Reading edits to an antibody against Rof

The target is Rof, a transcriptional antiterminator from Gammaproteobacteria.

Target sequence: MSDNPYQPIACGLHESYQYAVMSRTRLNLTWRDDAGQIHQARVLPIDVVTRNKAEYLIVRDPSGEALTVRLDRILGVINLTTGKNLE

Starting antibody Fv, numbered sequentially along each chain: VH: QVQLVQSGAEVKKPGSSVKVSCKASGYTFTDYSLSWVRQAPGQGLEYLGIILTLFGIANYNEKFKGRVTITADKSTSTAYMELSSLRSEDTAVYYCARMVEEPSEDEDDKDVWGQGTMVTVSS VL: DVVMTQSPLSLPVTLGQPASISCRSSQSLLWDNGDNILYWFQQRPGQSPRRLIYKASNLDSGVPDRFSGSGSGTDFTLKISRVEAEDVGVYYCMQGLTIPDTFGQGTKLEIK

Predicted complex (target, then binder):
Amino acid sequence: MSDNPYQPIACGLHESYQYAVMSRTRLNLTWRDDAGQIHQARVLPIDVVTRNKAEYLIVRDPSGEALTVRLDRILGVINLTTGKNLE
Amino acid sequence: QVQLVQSGAEVKKPGSSVKVSCKASGYTFTDYSLSWVRQAPGQGLEYLGIILTLFGIANYNEKFKGRVTITADKSTSTAYMELSSLRSEDTAVYYCARMVEEPSEDEDDKDVWGQGTMVTVSS
Amino acid sequence: DVVMTQSPLSLPVTLGQPASISCRSSQSLLWDNGDNILYWFQQRPGQSPRRLIYKASNLDSGVPDRFSGSGSGTDFTLKISRVEAEDVGVYYCMQGLTIPDTFGQGTKLEIK
Repeated sequence: MSDNPYQPIACGLHESYQYAVMSRTRLNLTWRDDAGQIHQARVLPIDVVTRNKAEYLIVRDPSGEALTVRLDRILGVINLTTGKNLE
Repeated sequence: QVQLVQSGAEVKKPGSSVKVSCKASGYTFTDYSLSWVRQAPGQGLEYLGIILTLFGIANYNEKFKGRVTITADKSTSTAYMELSSLRSEDTAVYYCARMVEEPSEDEDDKDVWGQGTMVTVSS
Repeated sequence: DVVMTQSPLSLPVTLGQPASISCRSSQSLLWDNGDNILYWFQQRPGQSPRRLIYKASNLDSGVPDRFSGSGSGTDFTLKISRVEAEDVGVYYCMQGLTIPDTFGQGTKLEIK
């Protein structure tokens, strides 16, 4: 589970994460952790980074705690401003 | 025009379950999440949960954990809320809503609420 | 859960006079991006709720400008500069900062 190879996401979605970071858009983020457990939180996207041939979203929750989520483990994202899926 | 039309009023016995439908029209159902909110007679509003309609993934108010199930049928553009193990305290009007944080120039991007469904739980 | 506390719970007002409703949250609603994630809703008798104010101070589309919102952090206020007959109903504040969304108890505005 923790060793699954990164599968690149669609370029358009990657660009949408970058735009959300720049625009400081709140997201409802649903993702699967390394153990396979599903999480959901309202977050502020901080950055999109590449490390070791994988891409990650850095987010901050309402308590100020930072989380790092690999882009291919994100199951669903809602732009909280518009109520729409992030595209 | 954007509409959310809910199923009709229901009278239920304690211990049973109820399933309320919310049919969306006038917009692309899978583009938006849908929320469920209830209001007991003479009381305030209470959040039940939200569904990401495209993915079929729901998140619930912990207060209702294990009793509420929110689902979506993409083929009919309809969301459902099922509440089990009903108690008299569950007597309320149940609303579905498509909520956004900010208005937009497009009328389709504003808050829309269903008309509400009265669920009465009595012996 | 974030607890939202409104006052007063009952607000009788003379037509044409101002009204003010207070909302306090158990934690700050100010998000890192500068927004206060606080909303005001109106529910007229027999109707579904309608949003009036988003992000503490912004007037929603089609809402008369006699309504205004103010405040930041934990203390918020909804004001009506001149109450009209159609303003009768219950007013709720709601926080959207954390899951679950939570509402104040409501303030019933009545014409006396």

No experiment stands behind the structures or binding outcomes described here; all are computed predictions.

1. Would you expect heavy-chain Leu52 to Asn, together with light-chain Ile99 to Phe, to help this binder engage the target? Yes, the pair is predicted to help. In CDR-H2, the leucine rests against target Gly76 and Ile78. The asparagine keeps the Ile78 contact, reaches target Asn85 and hydrogen bonds to the backbone of target Val77. Nearby, heavy-chain Ile50 meets target Ile78, while heavy-chain Ser33 and Thr53 gain hydrogen bonds to target Gly83 and Asn85, respectively. In CDR-L3, the phenylalanine lies against target Arg42 as the isoleucine did, and light-chain Thr98 loses its backbone hydrogen bond to that arginine. An amide plausibly suits the exposed backbone of a target strand, but neither edit can be credited alone. Both are carried forward in what becomes the current lead.

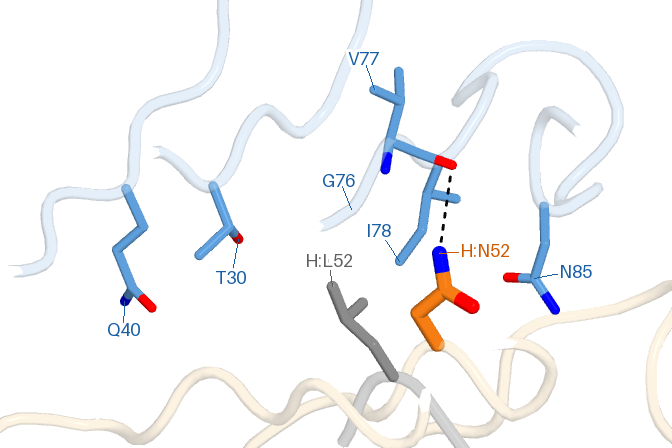
Heavy-chain Leu52 to Asn, with the old side chain in gray, the new one in orange and target residues, including Gly76, Val77, Ile78 and Asn85, in blue. Here and below, any dashes link polar atoms that lie close in one sampled model; some don't hold up in repeat predictions, and the text doesn't count them.

2. Is heavy-chain Val100 to Thr expected to increase the affinity of the binder for the target? Yes, an increase is expected. This CDR-H3 residue sits against target Thr82 before and after the edit. Elsewhere, heavy-chain Asp109 gains a salt bridge with target Lys84, and heavy-chain Tyr32 loses contact with target Gly83. Threonine has nearly the shape of valine, with a hydroxyl in place of a methyl, so it may be more comfortable beside this polar loop, although it shows no new hydrogen bond to the target. The edit joins the current lead.

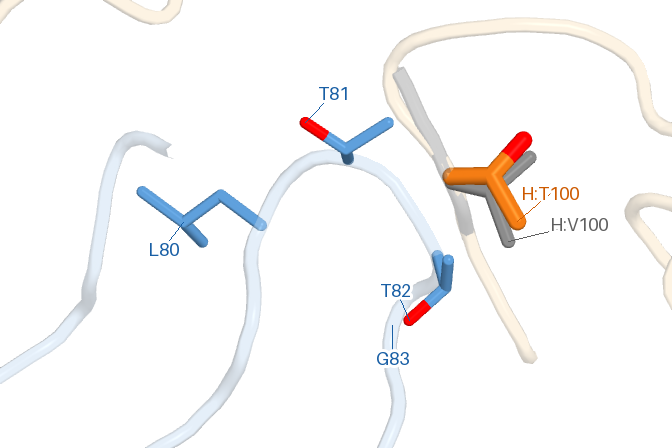
Heavy-chain Val100 to Thr, beside target Leu80, Thr81, Thr82 and Gly83.

3. In what direction, if any, would heavy-chain Asn52 to Ser, with light-chain Ile37 to Leu, move binding to the target? Sharply downward, by prediction. The serine hydrogen bonds to target Asn85 but gives up the target's Val77 backbone and Ile78. The contacts that heavy-chain Ser33, Ile50 and Thr53 gained in step 1 also disappear. In CDR-L1, leucine touches target Arg26 just as isoleucine does. The contacts therefore point to the serine, which may be too short to bridge this site, though this step cannot separate the edits. Neither is kept.

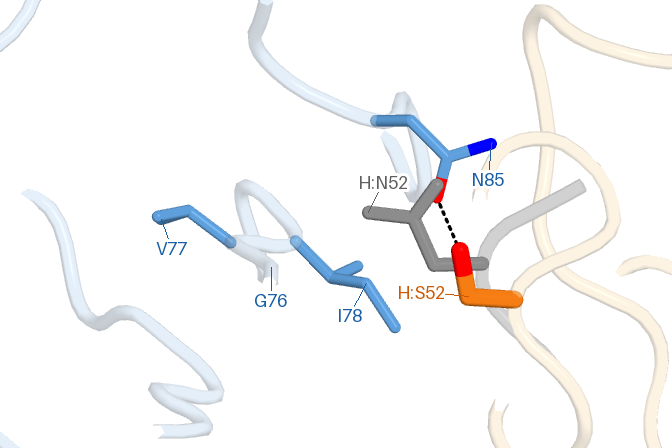
Heavy-chain Asn52 to Ser, with target Gly76, Val77, Ile78 and Asn85.

4. Does heavy-chain Asn59 to Asp weaken binding? No, predicted binding looks unaffected. The CDR-H2 asparagine hydrogen bonds to target Asn28 and Thr30 and leans on target Gln40, while aspartate retains only the Gln40 contact. The lost bonds seem to be worth little, perhaps because water can satisfy the same groups about as well. The current lead keeps its asparagine.

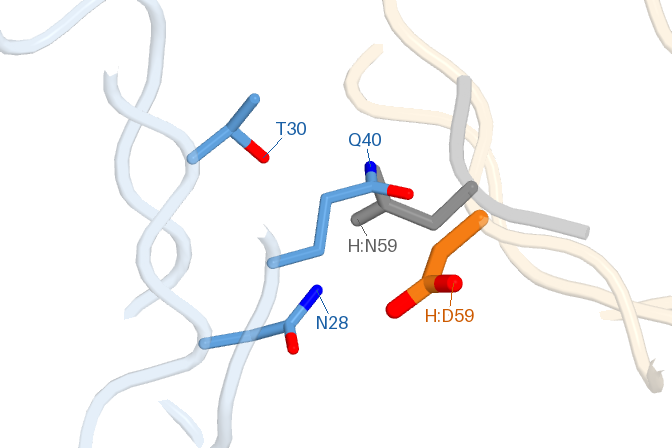
Heavy-chain Asn59 to Asp, near target Asn28, Thr30 and Gln40.

5. How would you rate light-chain Trp31 to Asp: helps, hurts, or neutral? It helps, according to the prediction. The CDR-L1 tryptophan spreads across target Arg26, Val43, Leu44, Asp61 and Pro62, whereas aspartate touches only Leu44. Other residues gain contacts: light-chain Asp32 meets target Leu44, light-chain Asn33 adds a hydrogen bond to target Arg24, and heavy-chain Glu101 settles against target Arg26. With Arg24, Arg26 and Arg60, this part of the target is rich in positive charge, so a small acid may suit it better than a bulky ring while leaving room for its neighbours. The aspartate passes into the current lead.

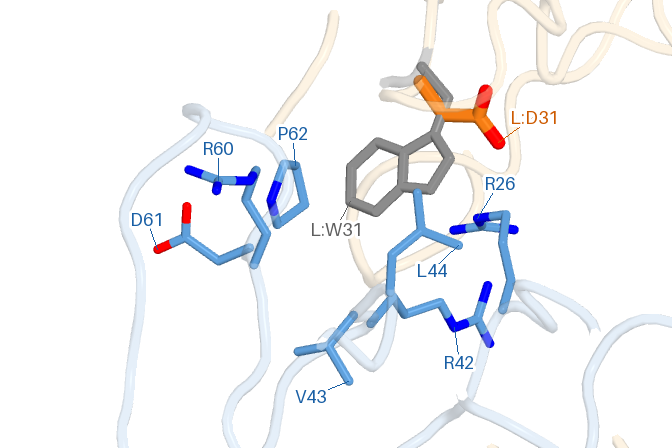
Light-chain Trp31 to Asp, among target residues including Arg26, Leu44, Arg60 and Pro62.

6. Would you expect heavy-chain Ser33 to Thr to help this binder engage the target? No, it is predicted to hinder engagement severely. In CDR-H1, the serine touches target Ile78 and bonds to the backbone of target Gly83 through both its hydroxyl and its own backbone. Threonine keeps only the Ile78 contact. Heavy-chain Ile50 and Asn52 also part from target Ile78, and the asparagine loses its bond to target Val77. New contacts, such as heavy-chain Phe55 with target Gly76, evidently do not compensate. The added methyl probably crowds a closely fitted polar network, and the serine stays.

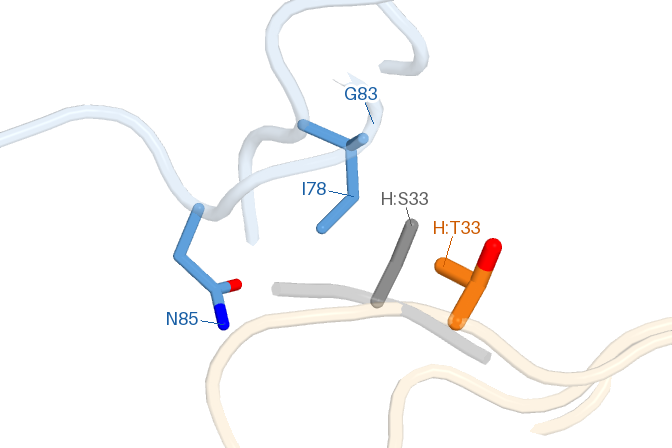
Heavy-chain Ser33 to Thr, with target Ile78, Gly83 and Asn85.

7. Is heavy-chain Glu102 to Gln expected to increase affinity for the target? No, little or no change is expected. Both residues lie against target Thr81 from CDR-H3, although glutamine loses the backbone-to-backbone hydrogen bond there, and light-chain Asp31 slips off target Leu44. The glutamate has no salt bridge with the target, which may be why its charge is dispensable. The current lead is unchanged.

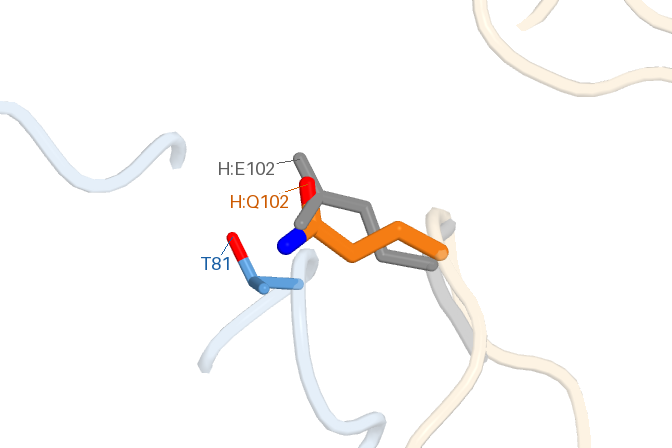
Heavy-chain Glu102 to Gln, next to target Thr81.

8. In what direction, if any, would heavy-chain Glu105 to Asp, with light-chain Ile37 to Leu, move binding? In neither direction; modelled binding stays about where it is. Heavy-chain position 105, in CDR-H3, makes no lasting contact with the target as either acid, and the leucine preserves the contact with target Arg26. Some packing by other residues against target Arg26 and Leu44 is lost at no clear cost. Since the leucine is tolerated here, the serine at heavy-chain position 52 becomes the likelier cause of the drop in step 3. Neither edit is carried forward.

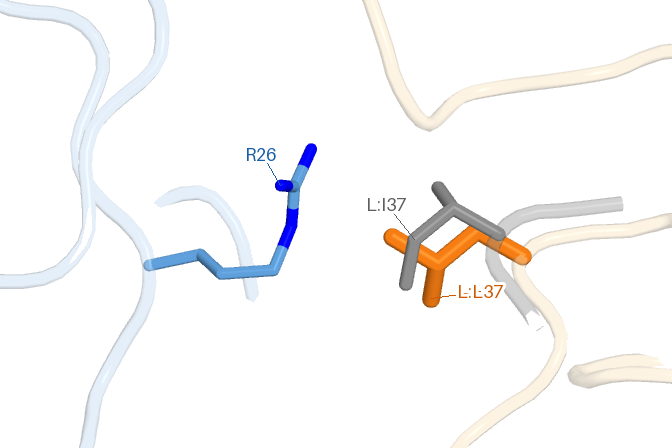
Light-chain Ile37 to Leu, beside target Arg26.

9. Does heavy-chain Asn52 to Ile, combined with light-chain Gly96 to Tyr, weaken binding? Yes, the prediction is that it does so greatly. Isoleucine lies against target Gly76 and Ile78, like the starting leucine, and its side chain cannot hydrogen bond to target Val77. The supporting contacts of heavy-chain Ser33, Ile50 and Thr53 vanish as in step 3. In CDR-L3, tyrosine keeps the glycine's backbone bonds to target Arg26 and Arg42. Losing the asparagine is an explanation consistent with the earlier steps, but a cost from the tyrosine's bulk cannot be excluded. Both edits are dropped.

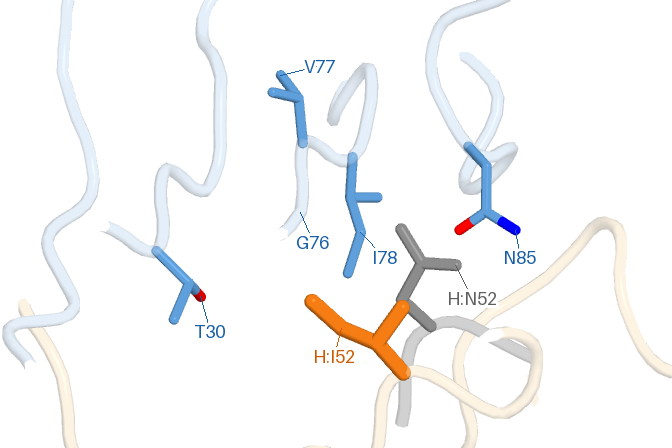
Heavy-chain Asn52 to Ile, with target Thr30, Gly76, Val77, Ile78 and Asn85.

10. How does heavy-chain Asp109 to Asn rate: helpful, harmful, or neutral? Neutral, as computed. In the current lead, this CDR-H3 aspartate only grazes target Lys84, and the salt bridge seen in step 2 is no longer steady. Asparagine makes no consistent target contact, while light-chain Asp31 shifts from target Leu44 to Arg26. There seems to be little to lose by removing so loosely engaged a charge. The edit is not kept.

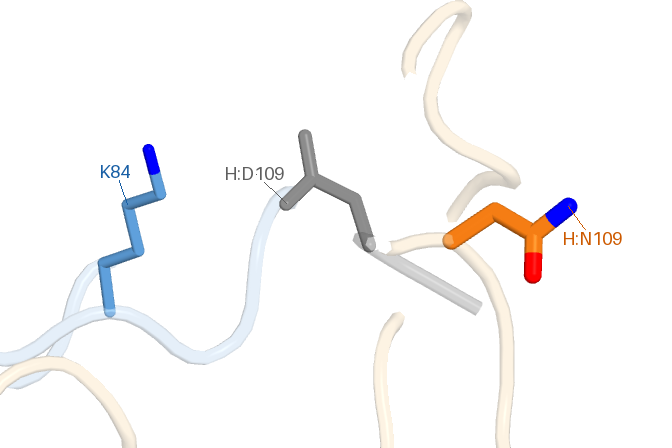
Heavy-chain Asp109 to Asn, shown with target Lys84.

11. Would you expect light-chain Thr98 to Val to help the binder engage the target? No, predicted engagement seems unaffected. The CDR-L3 threonine brushes target Pro62, and valine rests against it more fully. A nonpolar side chain is a reasonable partner for a proline ring, but the added contact appears too modest to matter. The current lead retains threonine.

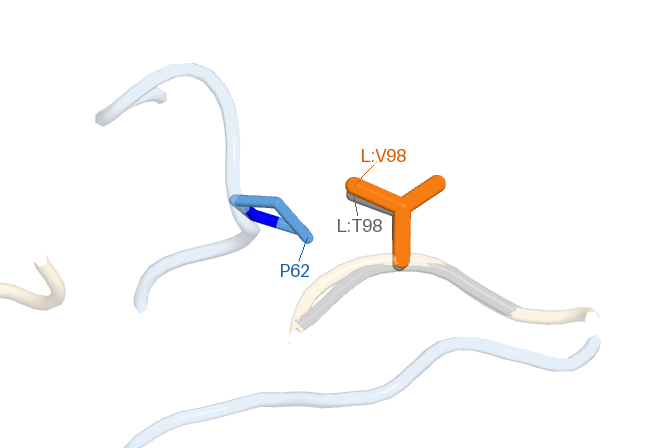
Light-chain Thr98 to Val, near target Pro62.

12. Is heavy-chain Asp109 to Glu expected to increase the binder's affinity? No, it is expected to remain about the same. The longer side chain turns a marginal contact with target Lys84 into a salt bridge. Such a pairing may only just repay the cost of shedding water and holding flexible side chains still. The glutamate is not carried forward.

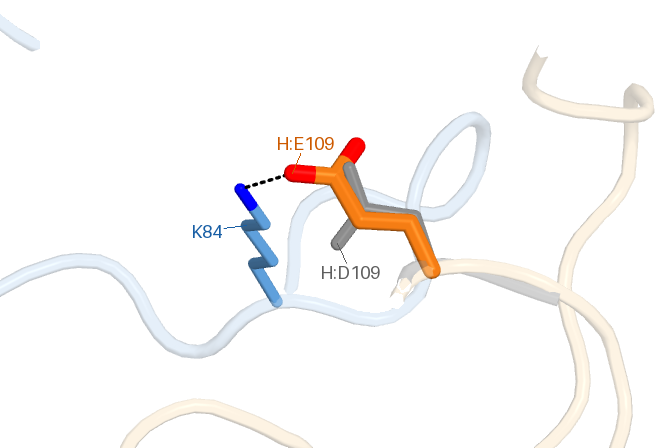
Heavy-chain Asp109 to Glu, shown with target Lys84.

13. Which way, if any, would light-chain Asn33 to Gly move binding? Neither way; predicted binding stays put. The CDR-L1 asparagine hydrogen bonds to the backbone and side chain of target Arg24 and also lies against target Leu44. Glycine scarcely reaches either. Light-chain Asp31 and Asp32 lose touch with target Leu44 too, while light-chain Thr98 gains contact with target Pro62. The contacts do not explain why these losses cost so little. The current lead stands.

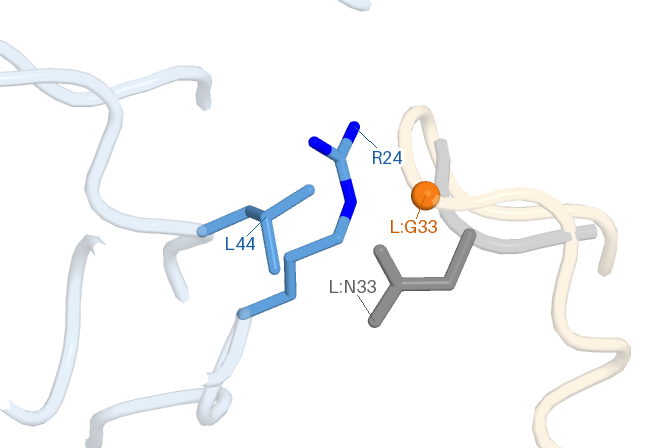
Light-chain Asn33 to Gly, beside target Arg24 and Leu44.

14. Does heavy-chain Asp109 to Ser weaken binding? No, computed binding looks much the same. Serine gives up the faint contact with target Lys84, and light-chain Asp31 again leaves target Leu44. Aspartate, asparagine, glutamate and serine all fare alike at heavy-chain position 109, suggesting that neither charge nor reach matters much there. The aspartate remains.

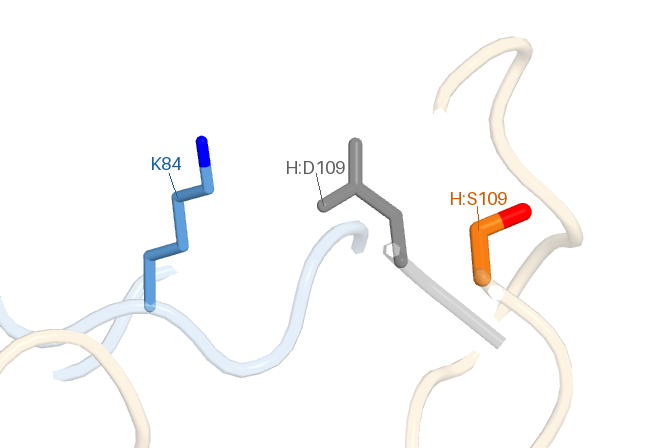
Heavy-chain Asp109 to Ser, shown with target Lys84.

15. How would you rate light-chain Asn33 to Gly together with light-chain Leu97 to Lys: helps, hurts, or neutral? The pair is predicted to be neutral. The contact changes of step 13 recur. In CDR-L3, lysine keeps the leucine's backbone bond to target Arg26 and its contact with target Pro62, and adds a hydrogen bond to that proline's backbone. Because the glycine is neutral alone, the lysine appears to make little difference either, perhaps because both side chains support the existing contacts. Neither edit is kept.

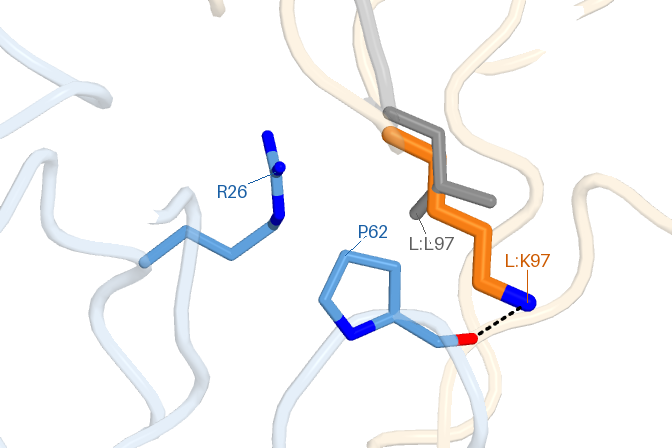
Light-chain Leu97 to Lys, with target Arg26 and Pro62.

The best design overall is the lead from step 5, which is predicted to bind far better than the start. It carries heavy-chain Leu52 to Asn and Val100 to Thr, and light-chain Trp31 to Asp and Ile99 to Phe.

Final sequence: VH: QVQLVQSGAEVKKPGSSVKVSCKASGYTFTDYSLSWVRQAPGQGLEYLGIINTLFGIANYNEKFKGRVTITADKSTSTAYMELSSLRSEDTAVYYCARMTEEPSEDEDDKDVWGQGTMVTVSS VL: DVVMTQSPLSLPVTLGQPASISCRSSQSLLDDNGDNILYWFQQRPGQSPRRLIYKASNLDSGVPDRFSGSGSGTDFTLKISRVEAEDVGVYYCMQGLTFPDTFGQGTKLEIK

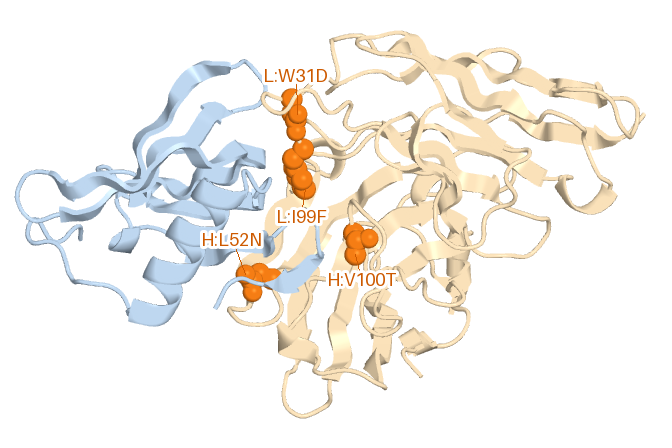
The whole final complex, with the target in pale blue, the binder in pale orange and the side chains that differ from the start as orange spheres.

Against Rof, the predictions favor above all a closely fitted polar network on target Val77, Ile78, Gly83 and Asn85. Heavy-chain position 33 does much better with serine than with the branched threonine. Heavy-chain position 52 appears to need an amide that reaches the strand backbone: designs with leucine, isoleucine or serine all fare worse than those with asparagine, though each comparison includes a second edit. Light-chain Phe99 accompanies that asparagine, and its own contribution is unresolved.

The predictions also favor threonine over valine at heavy-chain position 100, against target Thr82, and a small acid over a large aromatic at light-chain position 31, near the target's arginines. Heavy-chain Glu101 forms a salt bridge with target Arg26, and light-chain Asp32 and Asp101 do so with target Arg60 and Arg42, although no step tests these acids.

Heavy-chain positions 59, 102, 105 and 109 and light-chain positions 33, 37, 97 and 98 tolerate the edits tried, and extra contacts there bring no predicted gain. The changes to avoid are added bulk at heavy-chain Ser33, loss of the amide at heavy-chain Asn52, and a return to the hydrophobic starting residues at heavy-chain position 100 and light-chain position 31.